# A nanobody on a greasy patch with charged edges

The site on this target poses a mixed chemical problem. Its middle is nonpolar, with L68, L94, L96 and V97 offering leucine and valine side chains, while the aromatic residues F21 and W23 lie to one side. Charges are scattered around them: E25 and D100 are acidic, K69 and K114 basic. A binder has to cover the greasy part without burying a charge that has no partner.

The target is a rhodanese domain-containing protein from Archaea, and the binder is a nanobody that meets it with all three of its CDR loops. Both the structures and the outcomes described here are computed, and no experiment has yet tested them. Residue numbers simply count along each chain as shown, not along an antibody numbering scheme.

Target sequence: MIKHWRATLKLLSSLGKSEEFEWSEITVDELFERVNSDQPPLLIDVRSPKEFNEGYGHLPNARSIPVLKIESHLEDLESFKEKEIVTMCPGGGLSLVAVDILEKAGFKDVKSLKGGTDLWHQSGYPTTIPNMDEGE

Starting nanobody: QVKLQQSGGGLVQPGGSLRLSCAASESIFGITVMGWYRQAPGNQRELVATIIDDGLKDYADSVKGRFTISRDNAKNTVYLQMNNLEPGDTAVYYCNLREYTRRRGADEYWGQGTQVTVSS

Backbone model:
Amino acid sequence: MIKHWRATLKLLSSLGKSEEFEWSEITVDELFERVNSDQPPLLIDVRSPKEFNEGYGHLPNARSIPVLKIESHLEDLESFKEKEIVTMCPGGGLSLVAVDILEKAGFKDVKSLKGGTDLWHQSGYPTTIPNMDEGE
Amino acid sequence: QVKLQQSGGGLVQPGGSLRLSCAASESIFGITVMGWYRQAPGNQRELVATIIDDGLKDYADSVKGRFTISRDNAKNTVYLQMNNLEPGDTAVYYCNLREYTRRRGADEYWGQGTQVTVSS
């Protein structure tokens, strides 16, 4: 392994350690702008299908790919390797696992939604529930 | 430094059962993804089962309904219960642990491997 850490360690000692190796994240406000843009990102919701389909639902146009199934879907995602991808879970923790999996598989622009679908919903941004039984 | 110690395995007849164990040497406080992989001679290592901290589980189609992954967080141990074993399950089984924190990247650990042989 090439010793890239010497320059990094020198920078760390001048700036402290807390900021150096941050995950790529996007805020709910930034994502709202991106989903309404000319080239919206691919949205991957890594929650269980139950969470995806119930409660407050999910972000419009999100794909349901539970975090543990991402590796088995990599071939299905191949065409998105160069595209903007945002992963999400309720609080923004488990979606980091999804970022790691996709980055190791060669996906070039993957971010986790900071604060997750919970913060998106709490902020008043739109969600959808794909099949509500209207039950009369 | 986290080390994964595997136990279990061995020789069984078709239809038999085995239980594999994998214990981490230290408590893990980040989000952990634990799993079992297997590798038969001449083949690539393949995922068998995975489990996350909160008990979400997934299985390869070839073992679904026959294998059960579980974990004991107090012991930092993951288990694989293998029922109705078939000759095609013969492989070296490896435990895997990945730990995620707010620091980018994952710390990844592998167990030493345990041979499972299903033969009449």

In the starting model, I31 and V33 of CDR1 sit against the target's G93 and V97. In CDR2, T50 and I52 cover L68, I52 also reaches L94, and D58 forms a salt bridge with K69. In CDR3, Y100 lies against W23, V97 and D100 and hydrogen-bonds to D100. The backbone of T101 hydrogen-bonds to W23, and R102 pairs with E25.

## The CDR2 rim and the tip of CDR3

The first round makes L56->Y/G105->I, one substitution in CDR2 and one in CDR3. The pair scores below the starting design, which remains the current lead. Before the change, L56 only grazes the target's L68, and G105, with no side chain, just reaches W23. The variant gives no trustworthy pose, so its new contacts cannot be read. A bulky tyrosine may be hard to fit beside L68, but the two substitutions are not separated.

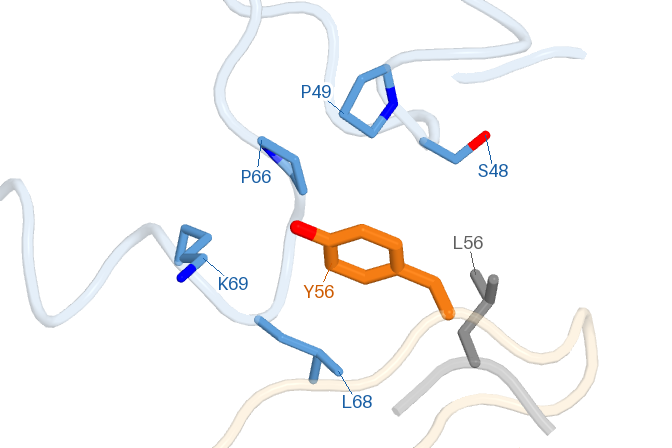
Close-up of L56->Y, with the old side chain in gray, the new one in orange and target residues including P66, L68 and K69 in blue. Dashes in these pictures mark polar contacts in a single prediction; the text goes by what most predictions agree on, which may be fewer bonds.

The second round returns to the CDR3 tip with G105->R/D107->L. It is predicted to be advantageous, and the double variant becomes the current lead. R105 now lies against the target's F21, where glycine had offered only a slight touch to W23. A positively charged arginine can interact well with an aromatic ring, which may be part of the gain. Residue 107 has no steady contact with the target before or after, although the change does remove an acidic charge. I31 also picks up L94 in the new model. The round cannot say how much each substitution contributes.

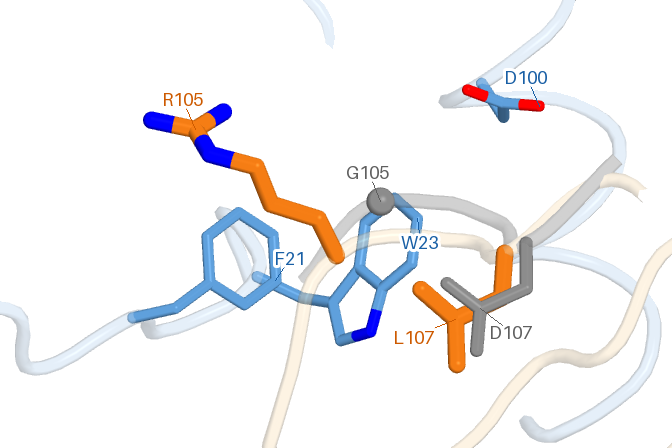
Close-up of G105->R/D107->L, with the target's F21, W23 and D100 drawn.

## The leucine and valine patch, and both ends of CDR3

Next comes V33->I/I52->Y, in CDR1 and CDR2. The predicted loss is large, and the current lead stands. V33 had rested on the target's V97, and I52 on L68 and L94, so both positions face the nonpolar middle of the site. No reliable pose emerges for the variant. Both new side chains are larger than the old ones, and a likely reading is that this part of the interface has little room to spare.

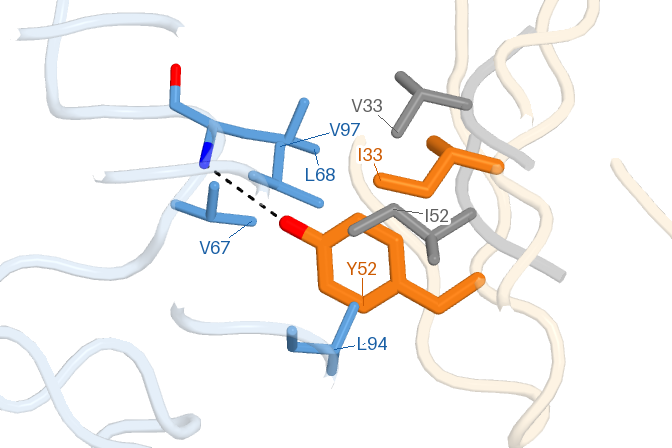
Close-up of V33->I/I52->Y, with the target's V67, L68, L94 and V97 drawn.

The following round makes R98->K/R105->L, both in CDR3. It scores far below the current lead and is not carried forward. R98 had been in light contact with the target's D100 and I101, while R105 lay against F21. The model of the variant is too uncertain to show what replaces them. Leucine gives up the positive charge beside F21, which may matter, whereas lysine keeps the charge at position 98. The two effects remain tangled.

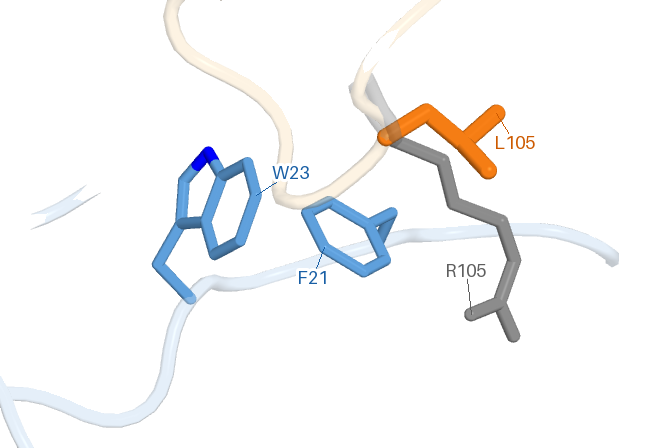
Close-up of R105->L, with the variant laid onto the earlier design's pose and the target's F21 and W23 drawn.

I52->T/R105->F then revisits two positions already seen. This combination is predicted to be strongly damaging, so the current lead is unchanged. I52 had covered the target's L68 and L94, and threonine is both smaller and more polar, a plausible handicap on a leucine surface. At position 105, phenylalanine could in principle meet F21 as one ring against another, yet it lacks arginine's charge. Again the pose is not dependable, and the blame cannot be divided.

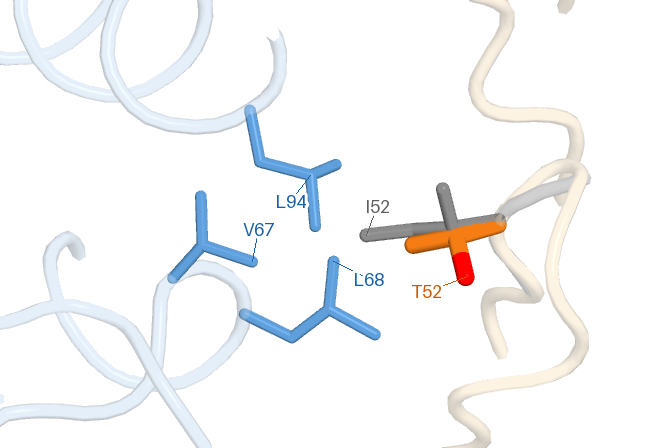
Close-up of I52->T, with the variant laid onto the earlier design's pose and the target's V67, L68 and L94 drawn.

## The polar anchors of CDR3

Y100->F is a single substitution in CDR3, and it removes nothing but a hydroxyl group. It is expected to hurt binding, and the current lead keeps its tyrosine. This is an informative comparison, because F100 still lies against the target's W23, V97 and D100, just as Y100 did. What disappears is the hydrogen bond to D100. The inference is that the ring alone is not enough here, and that the acidic D100 is better served by a polar partner.

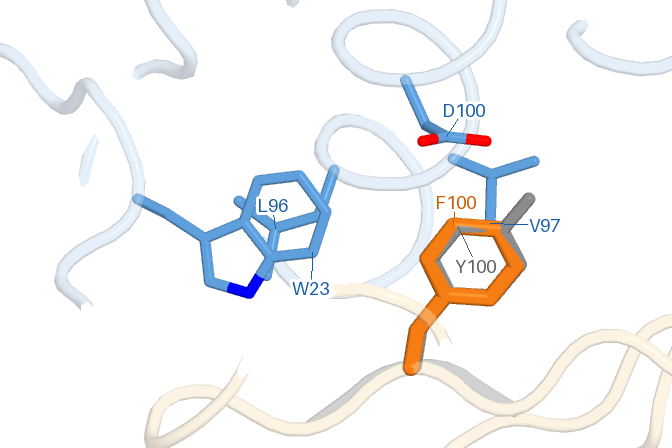
Close-up of Y100->F, with the target's W23, L96, V97 and D100 drawn.

The next round changes two neighboring arginines of CDR3, R102->S/R103->H. The result scores below the current lead, which is retained. R102 had been doing two jobs, a salt bridge with the target's E25 and a side-chain hydrogen bond to the backbone of G92. R103 did little more than brush F21. Serine is short and uncharged, so it cannot replace the salt bridge, and that probably accounts for part of the loss. The variant has no well-defined pose to confirm it.

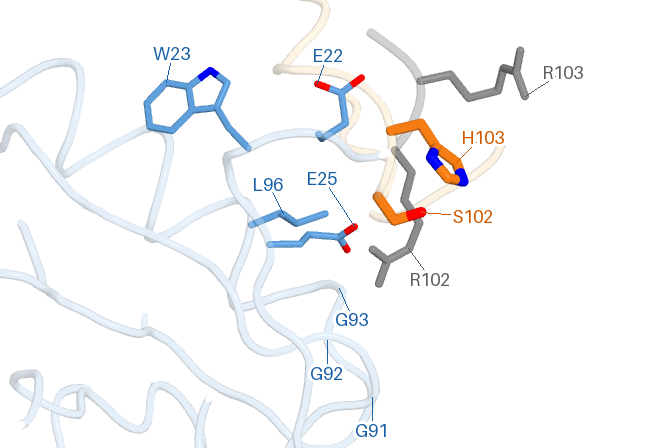
Close-up of R102->S/R103->H, with target residues including W23, E25, G92 and L96 drawn.

A106->P, also in CDR3, is made alone. It is predicted to be advantageous, and P106 enters the current lead. Alanine had touched the target's W23 and D100 only lightly; proline makes fuller contact with both. Its larger nonpolar surface is a reasonable explanation beside a tryptophan. In the same model R102 also settles against L96, in addition to its polar contacts.

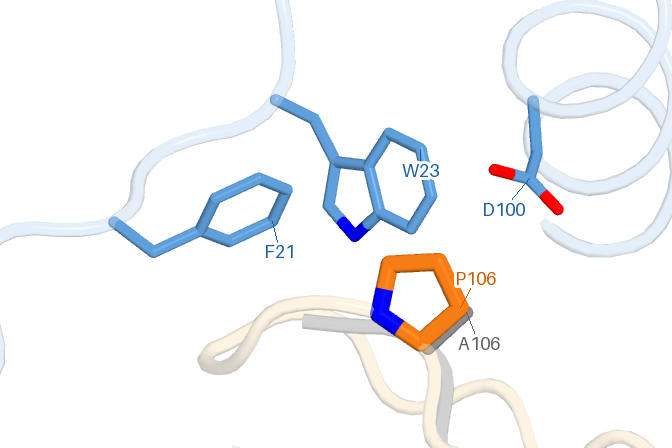
Close-up of A106->P, with the old binder laid onto the new pose and the target's F21, W23 and D100 drawn.

With that background, R102->P tests position 102 on its own. A predicted loss follows, and R102 stays in the current lead. The substitution gives up the salt bridge with the target's E25, the hydrogen bond to the G92 backbone and the contact with L96. In return, the backbone of P102 hydrogen-bonds to W23. That exchange does not appear to compensate, most simply because proline leaves the acidic E25 without its positive partner.

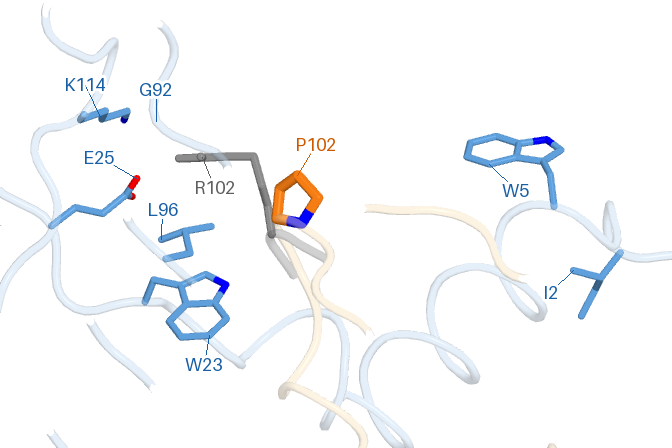
Close-up of R102->P, with target residues including W23, E25, G92, L96 and K114 drawn.

## CDR1 and CDR2 over L68 and L94

I31->L/L56->M pairs a CDR1 substitution with one in CDR2. The pair scores above the current lead and replaces it. L31 keeps the contact with the target's L94 but loses the one with G93. M56, by contrast, now lies firmly against L68, where L56 had only grazed it. Methionine is long, flexible and nonpolar, which suits a leucine neighbor, so position 56 is the likelier source of the gain. The round does not prove it.

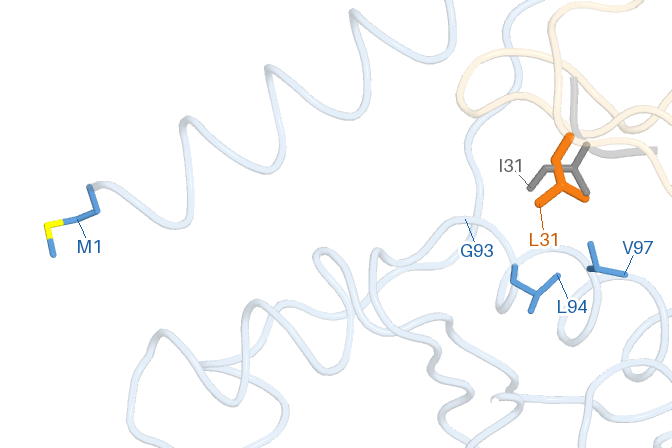
Close-up of I31->L, with the target's M1, G93, L94 and V97 drawn.

A much broader change follows: V33->K/R98->S/Y100->N/R102->F. It scores far below the current lead and is set aside. V33 had covered the target's V97, R98 had lightly touched D100 and I101, Y100 had contacted W23, V97 and D100 with a hydrogen bond to the last, and R102 had been paired with E25. The substitutions put a charge next to a valine and take one away from a glutamate, a poor match on both counts. No confident arrangement is modelled, and four simultaneous changes cannot be ranked by importance.

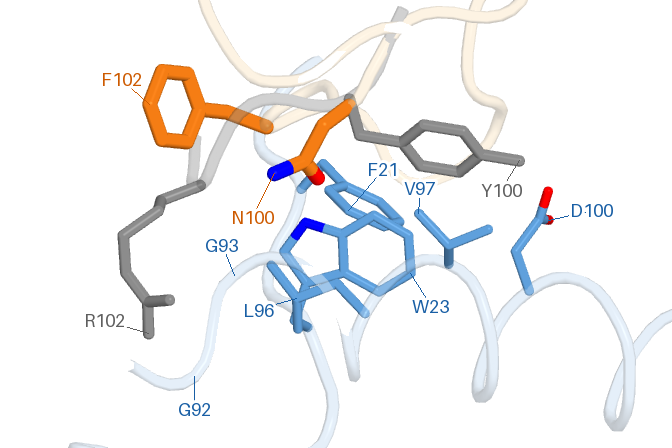
Close-up of Y100->N/R102->F, with the variant laid onto the earlier design's pose and target residues including W23, L96, V97 and D100 drawn.

I28->L/K57->T works at the margins of CDR1 and CDR2. It is predicted to be tolerated, with essentially no change, and the current lead is left as it was. Residue 28 has no steady contact with the target in either version, and residue 57 lightly touches L68 in both. The even result fits that picture.

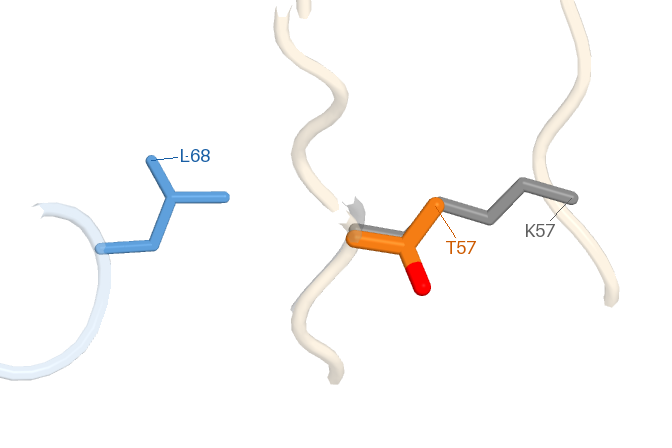
Close-up of K57->T, with the target's L68 drawn.

The same two substitutions return with two more in I28->L/L31->V/K57->T/E99->N. This time there is a predicted gain, and the whole set is carried forward. Since the first pair was neutral on this same background, the improvement probably depends on L31->V, E99->N or both. V31 touches the target's G93 as well as L94, whereas L31 reached only L94. N99 makes no steady contact, just as E99 did not. One less welcome feature appears: R102 now sits near K114, which carries the same charge.

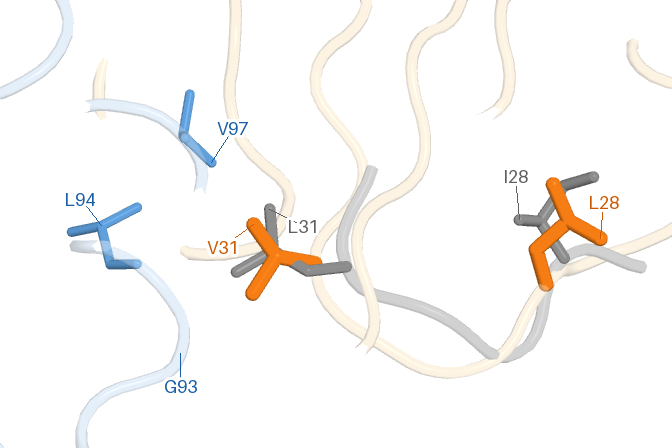
Close-up of I28->L/L31->V, with the target's G93, L94 and V97 drawn.

## The CDR2 turn and the inner contacts

D53->S/G55->D alters the CDR2 turn. It is expected to help, and both substitutions join the current lead. Neither position has a steady contact with the target, before or after, so any effect must be indirect. Nearby, M56 moves from V67 and L68 to L94, and the binder's K64 is no longer close to the target's K69. Relief of that repulsion between like charges may contribute, but the contacts do not fully explain the gain.

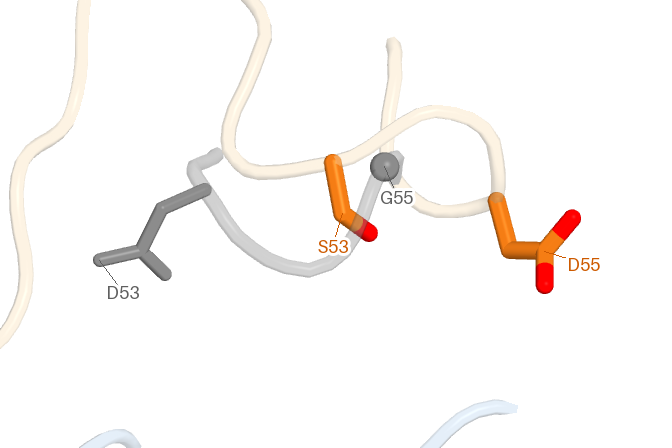
Close-up of D53->S/G55->D, with the old binder laid onto the new pose and no target residue near enough to be drawn.

V31->S/T50->V goes back to the inner faces of CDR1 and CDR2. The pair scores below the current lead, which is kept. V31 had rested on the target's G93 and V97, while S31 makes only faint contact with G93 and L94. V50 still covers L68, as T50 did. The small polar serine is therefore the likelier weakness, though T50->V has not been tried alone.

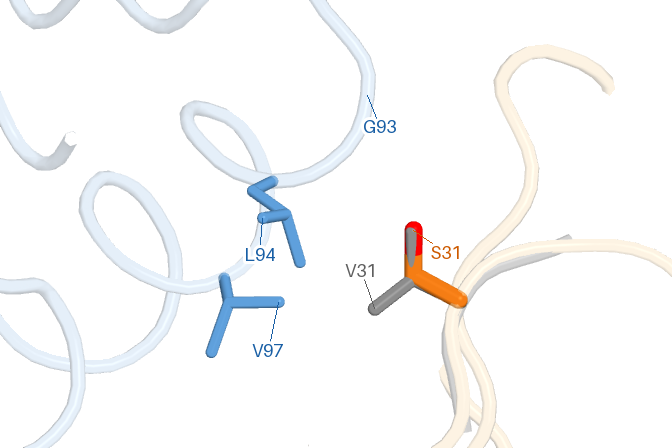
Close-up of V31->S, with the target's G93, L94 and V97 drawn.

V33->H/P106->S combines CDR1 and CDR3. It is predicted to be severely damaging and is not adopted. H33 turns to the target's L68 and gives up V97, which V33 had covered. S106 only skims W23, D100 and K104, where P106 had made solid contact with W23. Both changes put a more polar side chain against a nonpolar neighbor, a plausible common cause, but their shares are unknown.

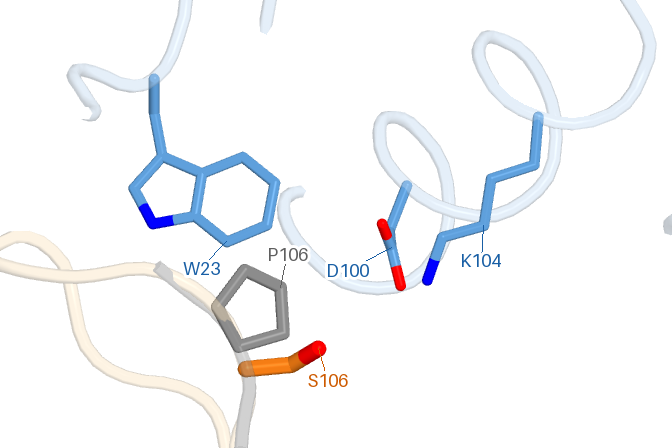
Close-up of P106->S, with the target's W23, D100 and K104 drawn.

The current lead at this point, the one carrying D53->S/G55->D, is the best design overall. It scores far above the starting design, and its modelled interface is confident.

Final nanobody: QVKLQQSGGGLVQPGGSLRLSCAASESLFGVTVMGWYRQAPGNQRELVATIISDDMTDYADSVKGRFTISRDNAKNTVYLQMNNLEPGDTAVYYCNLRNYTRRRRPLEYWGQGTQVTVSS

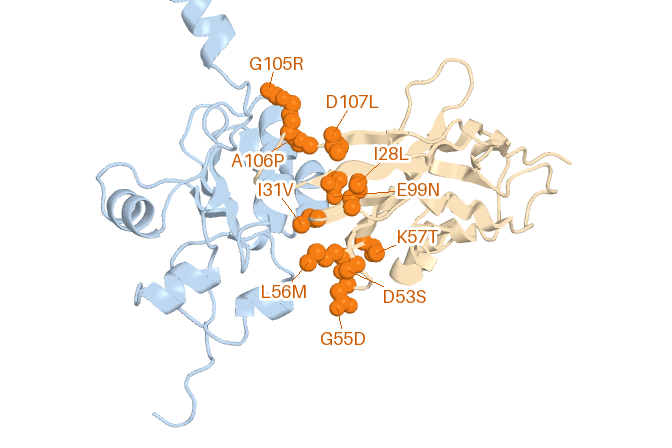
The whole final complex, with the target in pale blue, the binder in pale orange and the side chains that differ from the start as orange spheres.

## What this target wants from a binder

The predictions favor compact nonpolar side chains over the leucine and valine patch. Valine at 33 and isoleucine at 52 sit there, and every replacement tried at either position, whether larger, more polar or charged, falls in a losing combination. Position 31 also favors a nonpolar residue, with valine in the best design. At 56, methionine appears in a gain and tyrosine in a loss, each alongside another change.

In CDR3, the clearest evidence comes from single substitutions. Y100 needs its hydroxyl as well as its ring, to serve D100 along with W23 and V97. R102 should stay a long, positively charged residue that can pair with E25, even with K114 nearby. Proline at 106 is favored over alanine against W23.

Arginine at 105 suits F21 in the models, while isoleucine, leucine and phenylalanine there all occur in losing pairs, so the preference is suggestive rather than isolated. R98 is best left alone on similar evidence. D58, paired with K69 throughout, was never varied, and keeping it is simply prudent.

What to avoid, then, is polarity or extra bulk over the nonpolar middle, and the loss of the groups that answer D100 and E25. Residues away from the contact surface can still matter, as the CDR2 turn suggests, but here the models offer less of an explanation.